# Substitutions in a nanobody against ribosomal protein uS15

The target is small ribosomal subunit protein uS15 from Methanosarcina acetivorans.

Target sequence: MAKMHTKRKGKSSSTRPIRTDPPEWCKIGADEVTTIVLDLWKQGVSTAEIGMVLRDRYGVPDAKLITGKKVTTILKENNVAPNIPEDLTNLIVKALGLRKHLSVNKKDVHNKRSLNLTESKIRRLVKYYKQEKVLPRDWFYKPETAEMMITR

Starting nanobody sequence: EVQLVESGGGVVQPGGSLRLSCAASGFSISFLRLYWYRQAAGIERELIASITGAGIIKYVDSVKGRFTISRDNSENTMYLQMNSLRAEDTGLYYCTASKPSLDADTLDLIYYWGQGTLVTVSS

A model of the two together, with the target as the first chain:
């Protein structure tokens, strides 16, 4: 009796839902999402993986829906890359300067001791910042590449 | 070294709101443990909220759900948004920061305090 309206539904070409509001079950606010993003970044998680972790572990389908910002924007606004605390940076600069001096003046026992003490402080401070999750767990001080870590 | 200056205190009616600011200098706040304390007259300072460098936030139960700690790293400033204020929230509010000392063989924590900003909740 009734005529069928046949709209060409090719296939399900666009099955991805469009979301303009957070789902009702998403109870995590914008500040908490930002906190999670920063924590994951400091742990060494890539921006792509951060998005997946938000979705899979925290039930946040899209950081932009909750914060109004993409993960990369959140990171930029919080000035996190590369992100070495100022006191650690100062110690590394001091250690690199001592290593440069000692490469030419190998008999300078006083500065060799100063280097050893400085690098001991670096290692203790790195341990502290890893415990605070300010540095990634796999972060390490390597004198040969440390200059790149402190250029900010 | 680290200097902290609070602002935003004032007089407000019960149920009202205030936003406190803590401007920091001498160190990036993103690497500090940051705290809000309050002190009512004749009482010891009470820790009410904290945020770690990683952004982990904790509140004491009496303010949970009413107060929100946040920070703006580009302005090097921490905030405390206080909503649904009550008479018992009256007091002097301090921001505090901690970081390791480099002056000893161990990394003891050094604490830095602001001078405080007064919040009065009265009808």
């Amino acid at each position: 009796m009734a005529k069928m309206h046949t709209k060409r539904k090719g296939k399900s070409s666009s099955t991805r839902p469009i979301r303009t509001d957070p789902p009702e079950w998403c109870k995590i606010g914008a500040d908490e999402v930002t906190t999670i993003v920063l924590d994951l970044w400091k742990q060494g998680v890539s921006t792509a993986e951060i998005g997946m972790v938000l979705r899979d572990r925290y039930g946040v389908p899209d950081a932009k829906l909750i914060t109004g910002k993409k993960v990369t924007t959140i990171l930029k606004e919080n000035n996190v890359a590369p992100n070495i605390p100022e006191d650690l940076t100062n110690l590394i600069v001091k250690a690199l300067g001592l290593r440069k001096h000692l490469s030419v003046n190998k008999k300078d026992v006083h500065n060799k001791r100063s280097l050893n003490l400085t690098e001991s402080k670096i290692r203790r401070l790195v341990k502290y910042y890893k415990q605070e999750k300010v540095l990634p767990r796999d972060w390490f001080y390597k004198p040969e590449t440390a200059e790149m870590m402190i250029t900010r | 070294e680290v200097q902290l200056v609070e602002s935003g205190g004032g007089v407000v009616q019960p149920g009202g709101s205030l936003r406190l600011s803590c401007a920091a200098s001498g160190f990036s706040i993103s690497f500090l443990r940051l705290y809000w304390y309050r002190q009512a007259a004749g009482i010891e300072r009470e820790l009410i909220a904290s945020i770690t460098g990683a952004g982990i936030i904790k509140y004491v139960d009496s303010v949970k759900g009413r107060f929100t700690i946040s920070r703006d790293n580009s302005e090097n400033t921490m905030y405390l948004q206080m909503n649904s204020l009550r008479a018992e929230d009256t007091g002097l509010y301090y921001c505090t920061a901690s970081k390791p000392s480099l002056d000893a063989d161990t990394l003891d924590l050094i604490y830095y305090w602001g001078q405080g900003t007064l919040v009065t909740v009265s009808s």

All structures and changes in binding are computational predictions, and none has been checked by experiment.

## S30→R

S30→R in CDR1 gives a predicted gain. Serine only grazes target V134, whereas the longer arginine hydrogen-bonds to the backbone of target loop residue P82. Binder K99 also gains a salt bridge with target D87, and these polar contacts probably outweigh the lost packing of binder A54 against target K133. This mutant becomes the incumbent.

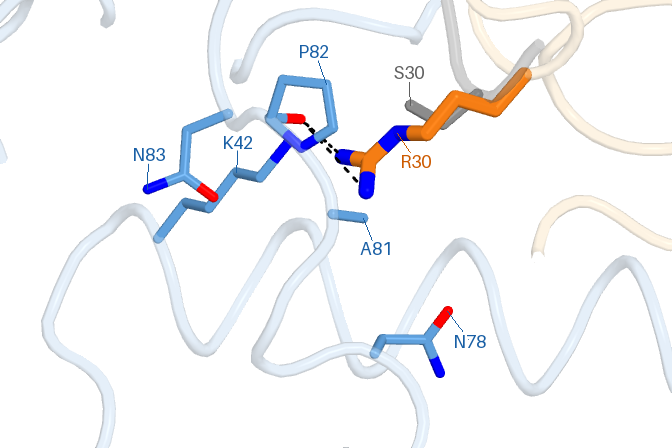
S30→R, with the old side chain gray, the new one orange and target residues, including A81, P82 and N83, blue. In every panel, a dashed line is a polar contact in that particular model; the text follows the consensus of the predictions, so the two can differ.

## F27→R, K99→L and L107→Y

Together, F27→R, K99→L and L107→Y cause a large predicted loss. In the incumbent, F27 lies against target E86 and D87, K99 pairs with D87, and L107 rests on target R124. Leucine cannot keep the salt bridge, but the mutant has no reliable pose, so the cause remains unresolved.

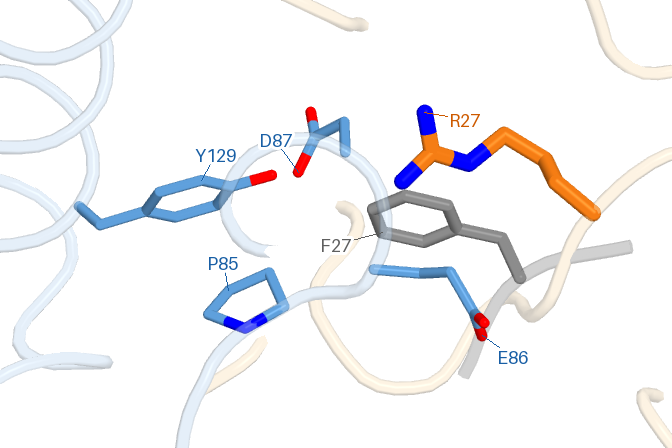
F27→R beside target P85, E86, D87 and Y129.

## F31→Y, A54→I and L102→Y

A large predicted loss follows F31→Y, A54→I and L102→Y. Each adds contacts: Y31 hydrogen-bonds to the target backbone at N83 and I84, I54 meets target K133, and Y102 bonds to the backbone of target R124. However, the hydrogen bonds of binder R30 and D105 disappear, so the new contacts may displace better ones.

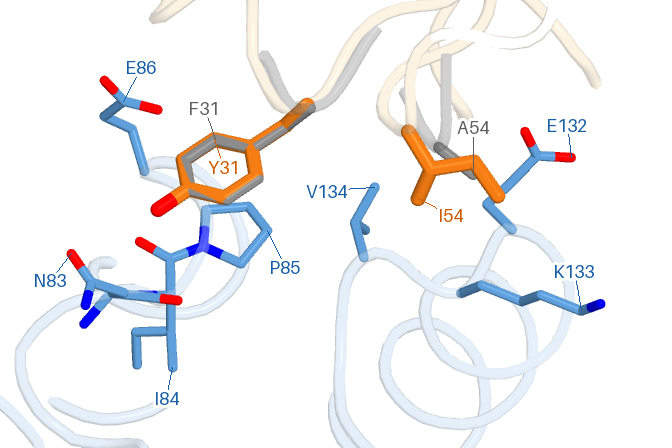
F31→Y and A54→I with target N83 to E86 and E132 to V134.

## S28→K, P100→Y and L107→V

The mutant carrying S28→K, P100→Y and L107→V shows a large predicted loss. K28 forms a salt bridge with target E86 and Y100 keeps proline's partners, target L125 and Y128, but V107 loses contact with target R124. The pose shifts, and CDR3 gives up its backbone hydrogen bonds to target K121 and R124, plausibly costing more than the salt bridge returns.

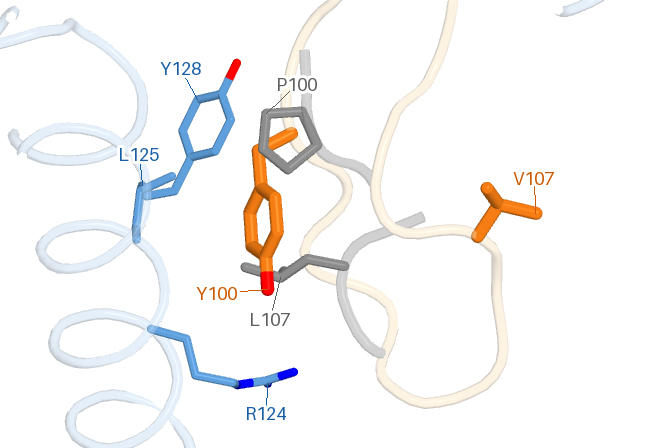
P100→Y and L107→V near target R124, L125 and Y128, with the old binder overlaid on the new pose.

## A104→G

A104→G in CDR3 produces a large predicted loss. Alanine only brushes target R124, and the mutant cannot be placed reliably, so contacts do not explain the result. Glycine may loosen the loop in this sequence context.

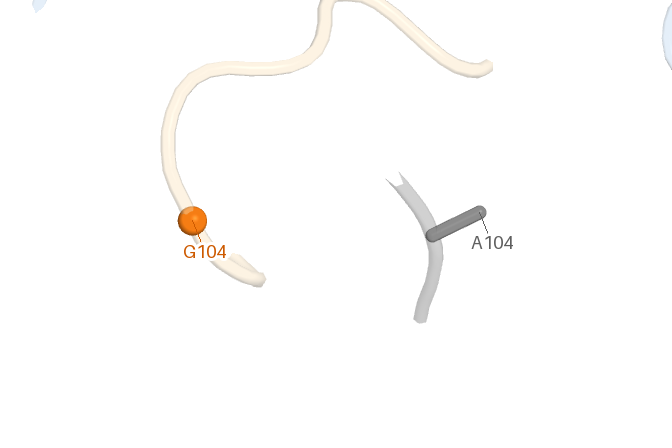
A104→G, with the old binder overlaid on the new pose.

## D105→P

For D105→P, the predicted loss is large. The backbone of D105 hydrogen-bonds to target helix residue R124. Proline restricts backbone geometry and may distort this part of CDR3, although no dependable pose is available to show it.

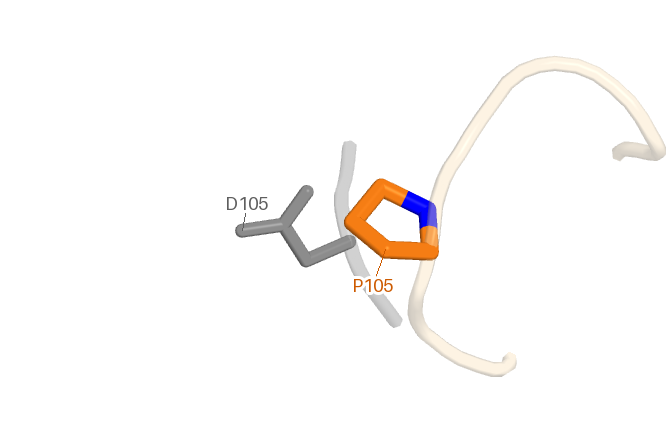
D105→P, with the old binder superimposed on the new pose.

## F31→W

F31→W leaves predicted binding essentially unchanged. Both rings lie against target N83, I84, P85 and V134, suggesting room for a larger aromatic. Binder D105 gains a salt bridge with target R124 while binder R30 loses its bond to target P82, changes that may offset each other. The incumbent retains F31.

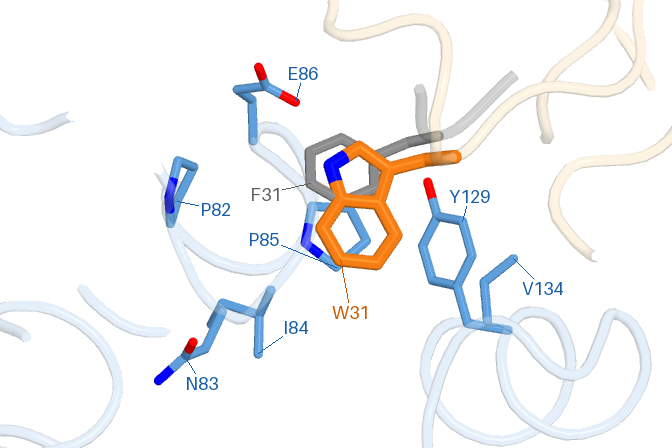
F31→W with target P82 to E86, Y129 and V134.

## F31→V

F31→V brings a large predicted loss. Valine keeps target P85 and V134 and reaches Y129, but gives up N83 and I84. The pose shifts, and binder F27 and S28 lose contacts with target E86. Valine is probably too small to cover this patch of target loops.

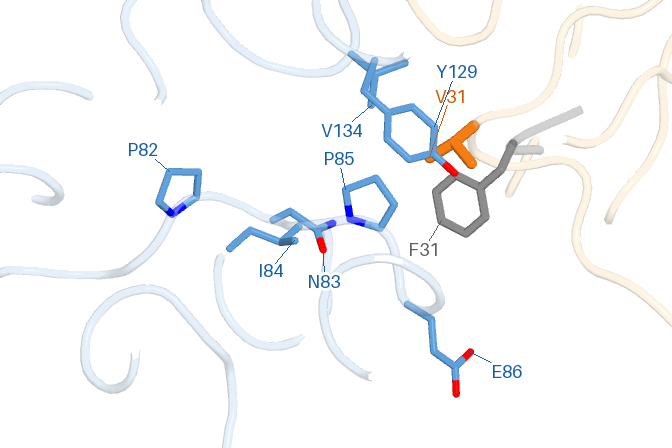
F31→V with target P82 to E86, Y129 and V134.

## F27→Q, F31→V and A54→S

Combining F27→Q, F31→V and A54→S results in a large predicted loss. CDR1 loses the aromatic rings that cover target N83 to D87, and no reliable pose emerges. F31→V is damaging alone and could suffice, leaving the other substitutions' effects unknown.

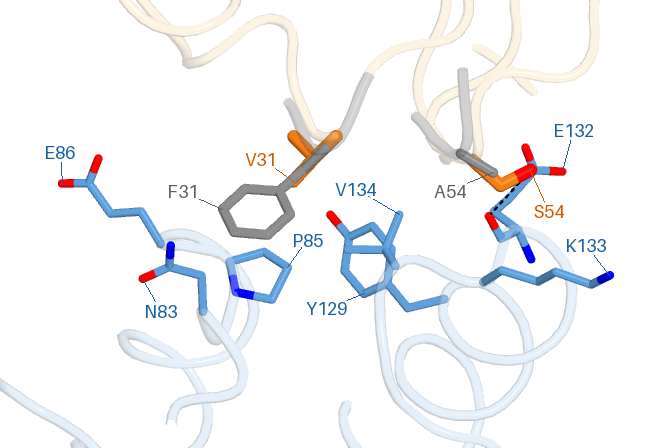
F31→V and A54→S near target N83, P85, K133 and V134.

## F27→Y

F27→Y gives a predicted loss. The ring stays against target E86 and D87, and tyrosine adds hydrogen bonds to target D87 and Y129. Meanwhile, binder K99 loses its salt bridge, R30 moves its bond from target P82 to G44, and binder L102 leaves target L91. The hydroxyl may compete with K99 for target D87.

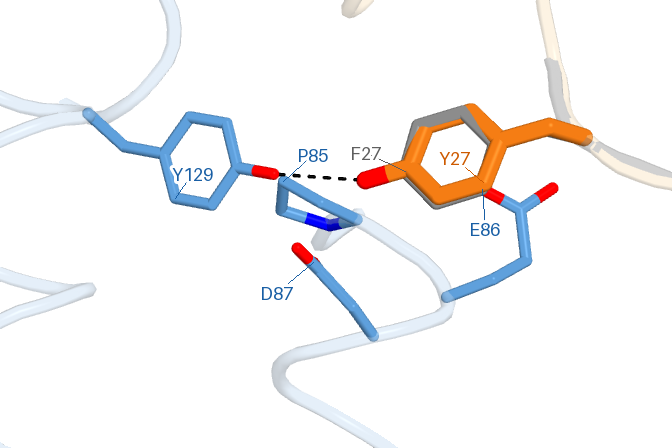
F27→Y near target E86, D87 and Y129, with the old binder overlaid on the new pose.

## P100→V

A large predicted loss accompanies P100→V. Proline sits against target helix residues L125 and Y128, whereas the valine mutant has no trustworthy pose. Since valine is also nonpolar, the shape or rigidity of proline's ring probably matters.

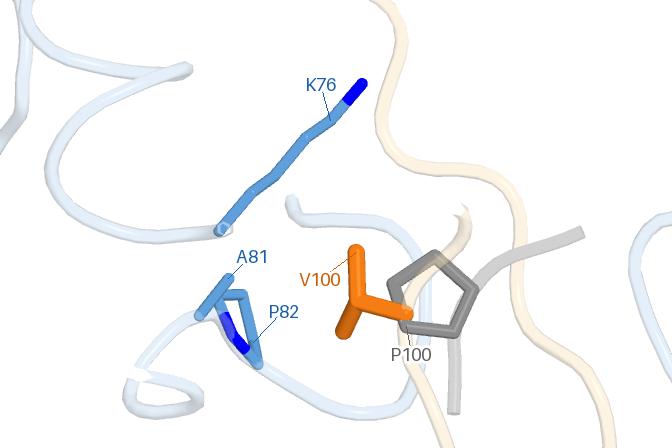
P100→V near target K76, A81 and P82, with the old binder overlaid on the new pose.

## F31→Y

On its own, F31→Y causes a large predicted loss. Tyrosine hydrogen-bonds to the backbone of target P82 but, like valine, stops packing against N83 and I84. Because tryptophan is tolerated, the polar hydroxyl is a likelier problem than size.

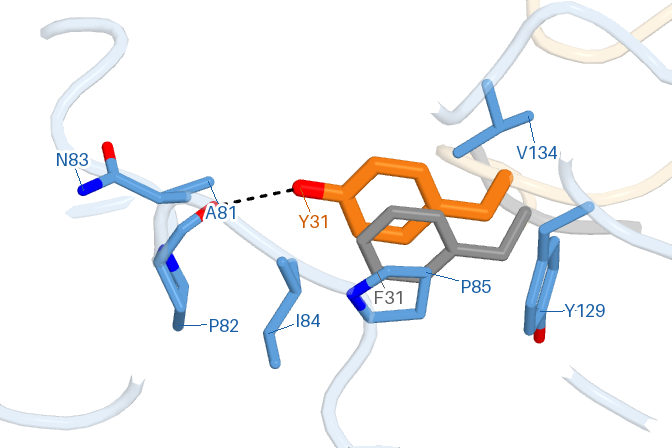
F31→Y with target A81 to P85, Y129 and V134.

## A54→G, L102→F and A104→G

A54→G, L102→F and A104→G together yield a slight predicted gain, and the mutant becomes the incumbent. Where A54 only skims the target, G54 forms a backbone-to-backbone hydrogen bond with target E132. Binder T52 also bonds to that backbone and I56 meets target K133, suggesting that removing the methyl group lets CDR2 settle closer.

F102 rests against target K121, replacing leucine's backbone bond to that residue and its packing with target L91 and L125. Binder F27 and S28 lose contacts with target E86. G104 scarcely reaches the target and, though harmful alone, is accommodated here. No single substitution can be credited with the gain.

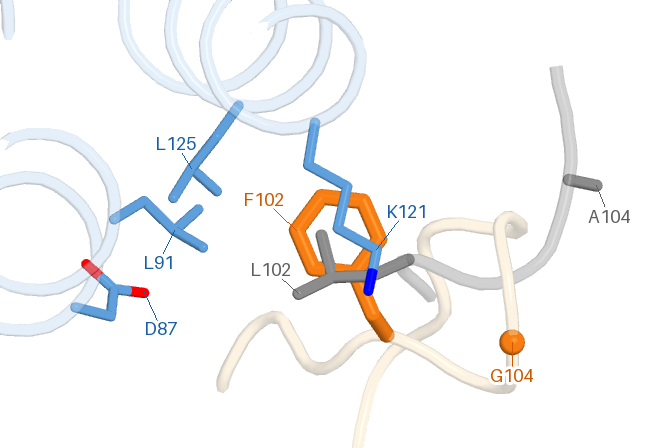
L102→F and A104→G with target D87, L91, K121 and L125.

## D108→R

D108→R in CDR3 gives a predicted gain and is carried into the incumbent. Neither residue contacts the target steadily, so the effect appears indirect. Binder F102 now also lies against target L125, and the charge reversal may adjust the loop to permit this nonpolar contact.

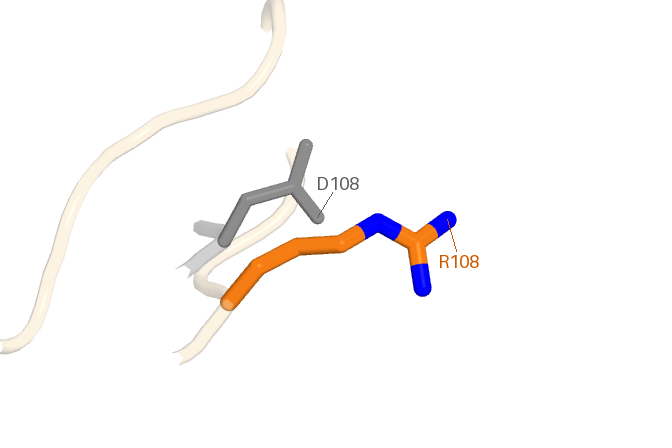
D108→R, with no target residue near enough to be drawn.

## G53→I

With G53→I, the outcome is a predicted loss. Isoleucine presses against target E132, which glycine only grazes, but the pose shifts and binder T52 and G54 lose their hydrogen bonds there. The branched side chain probably holds CDR2 away, and renewed contacts from binder F27 and S28 do not compensate.

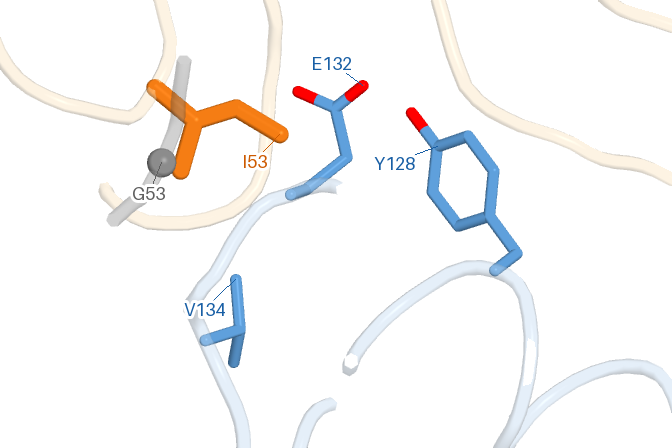
G53→I beside target Y128, E132 and V134.

## R30→W, G54→N and I56→Y

R30→W, G54→N and I56→Y lead to a large predicted loss. In a shifted pose, W30 lies against target W41 and G44 instead of bonding to P82. N54 trades the backbone bond with target E132 for packing against K133, and Y56 has no steady contact. Anchors in both CDR1 and CDR2 vanish, and their contributions cannot be separated.

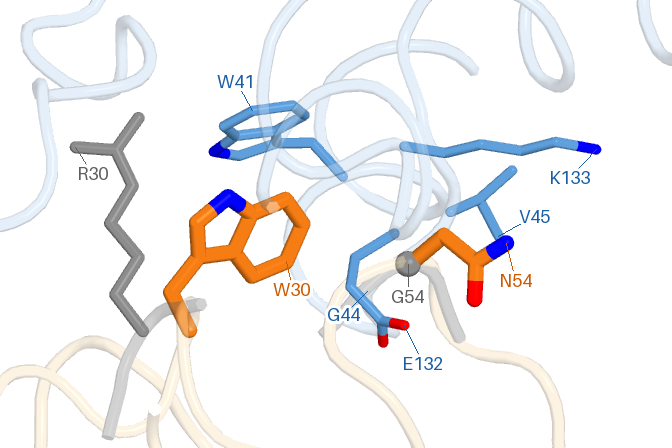
R30→W and G54→N near target W41, G44, E132 and K133, with the old binder overlaid on the new pose.

## S30→R, A54→G, L102→F, A104→G and D108→R combined

The best design in the series carries these five substitutions. It shows a large predicted gain over the start and has a confidently modelled interface.

Final sequence: EVQLVESGGGVVQPGGSLRLSCAASGFSIRFLRLYWYRQAAGIERELIASITGGGIIKYVDSVKGRFTISRDNSENTMYLQMNSLRAEDTGLYYCTASKPSFDGDTLRLIYYWGQGTLVTVSS

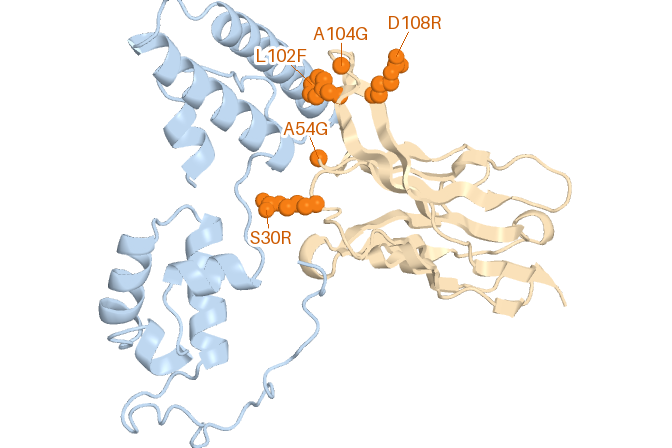
The final complex, with the target pale blue, the binder pale orange and side chains that differ from the start as orange spheres.

The predictions favor a binder that holds the target's loops with CDR1 and CDR2. In CDR1, arginine at position 30 reaches the backbone of target P82, while position 31 needs a large, mostly nonpolar ring, phenylalanine or tryptophan, against target I84, P85 and V134. Binder R33 forms a salt bridge with target E132, and glycines at 53 and 54 appear to let T52 and G54 bond to that residue's backbone, with I56 against target K133.

On the target's helical surface, the predictions favor nonpolar CDR3 residues: P100, F102, L107 and L109 together cover target K121, L125, Y128 and Y129. The backbone of binder D105 holds target R124, and arginine is preferred to aspartate at binder position 108.

They disfavor valine or tyrosine at binder position 31, tyrosine at 27, isoleucine at 53, valine at 100, proline at 105, and glycine at 104 on its own. An added hydrogen bond or salt bridge is not expected to guarantee a gain when it displaces existing contacts.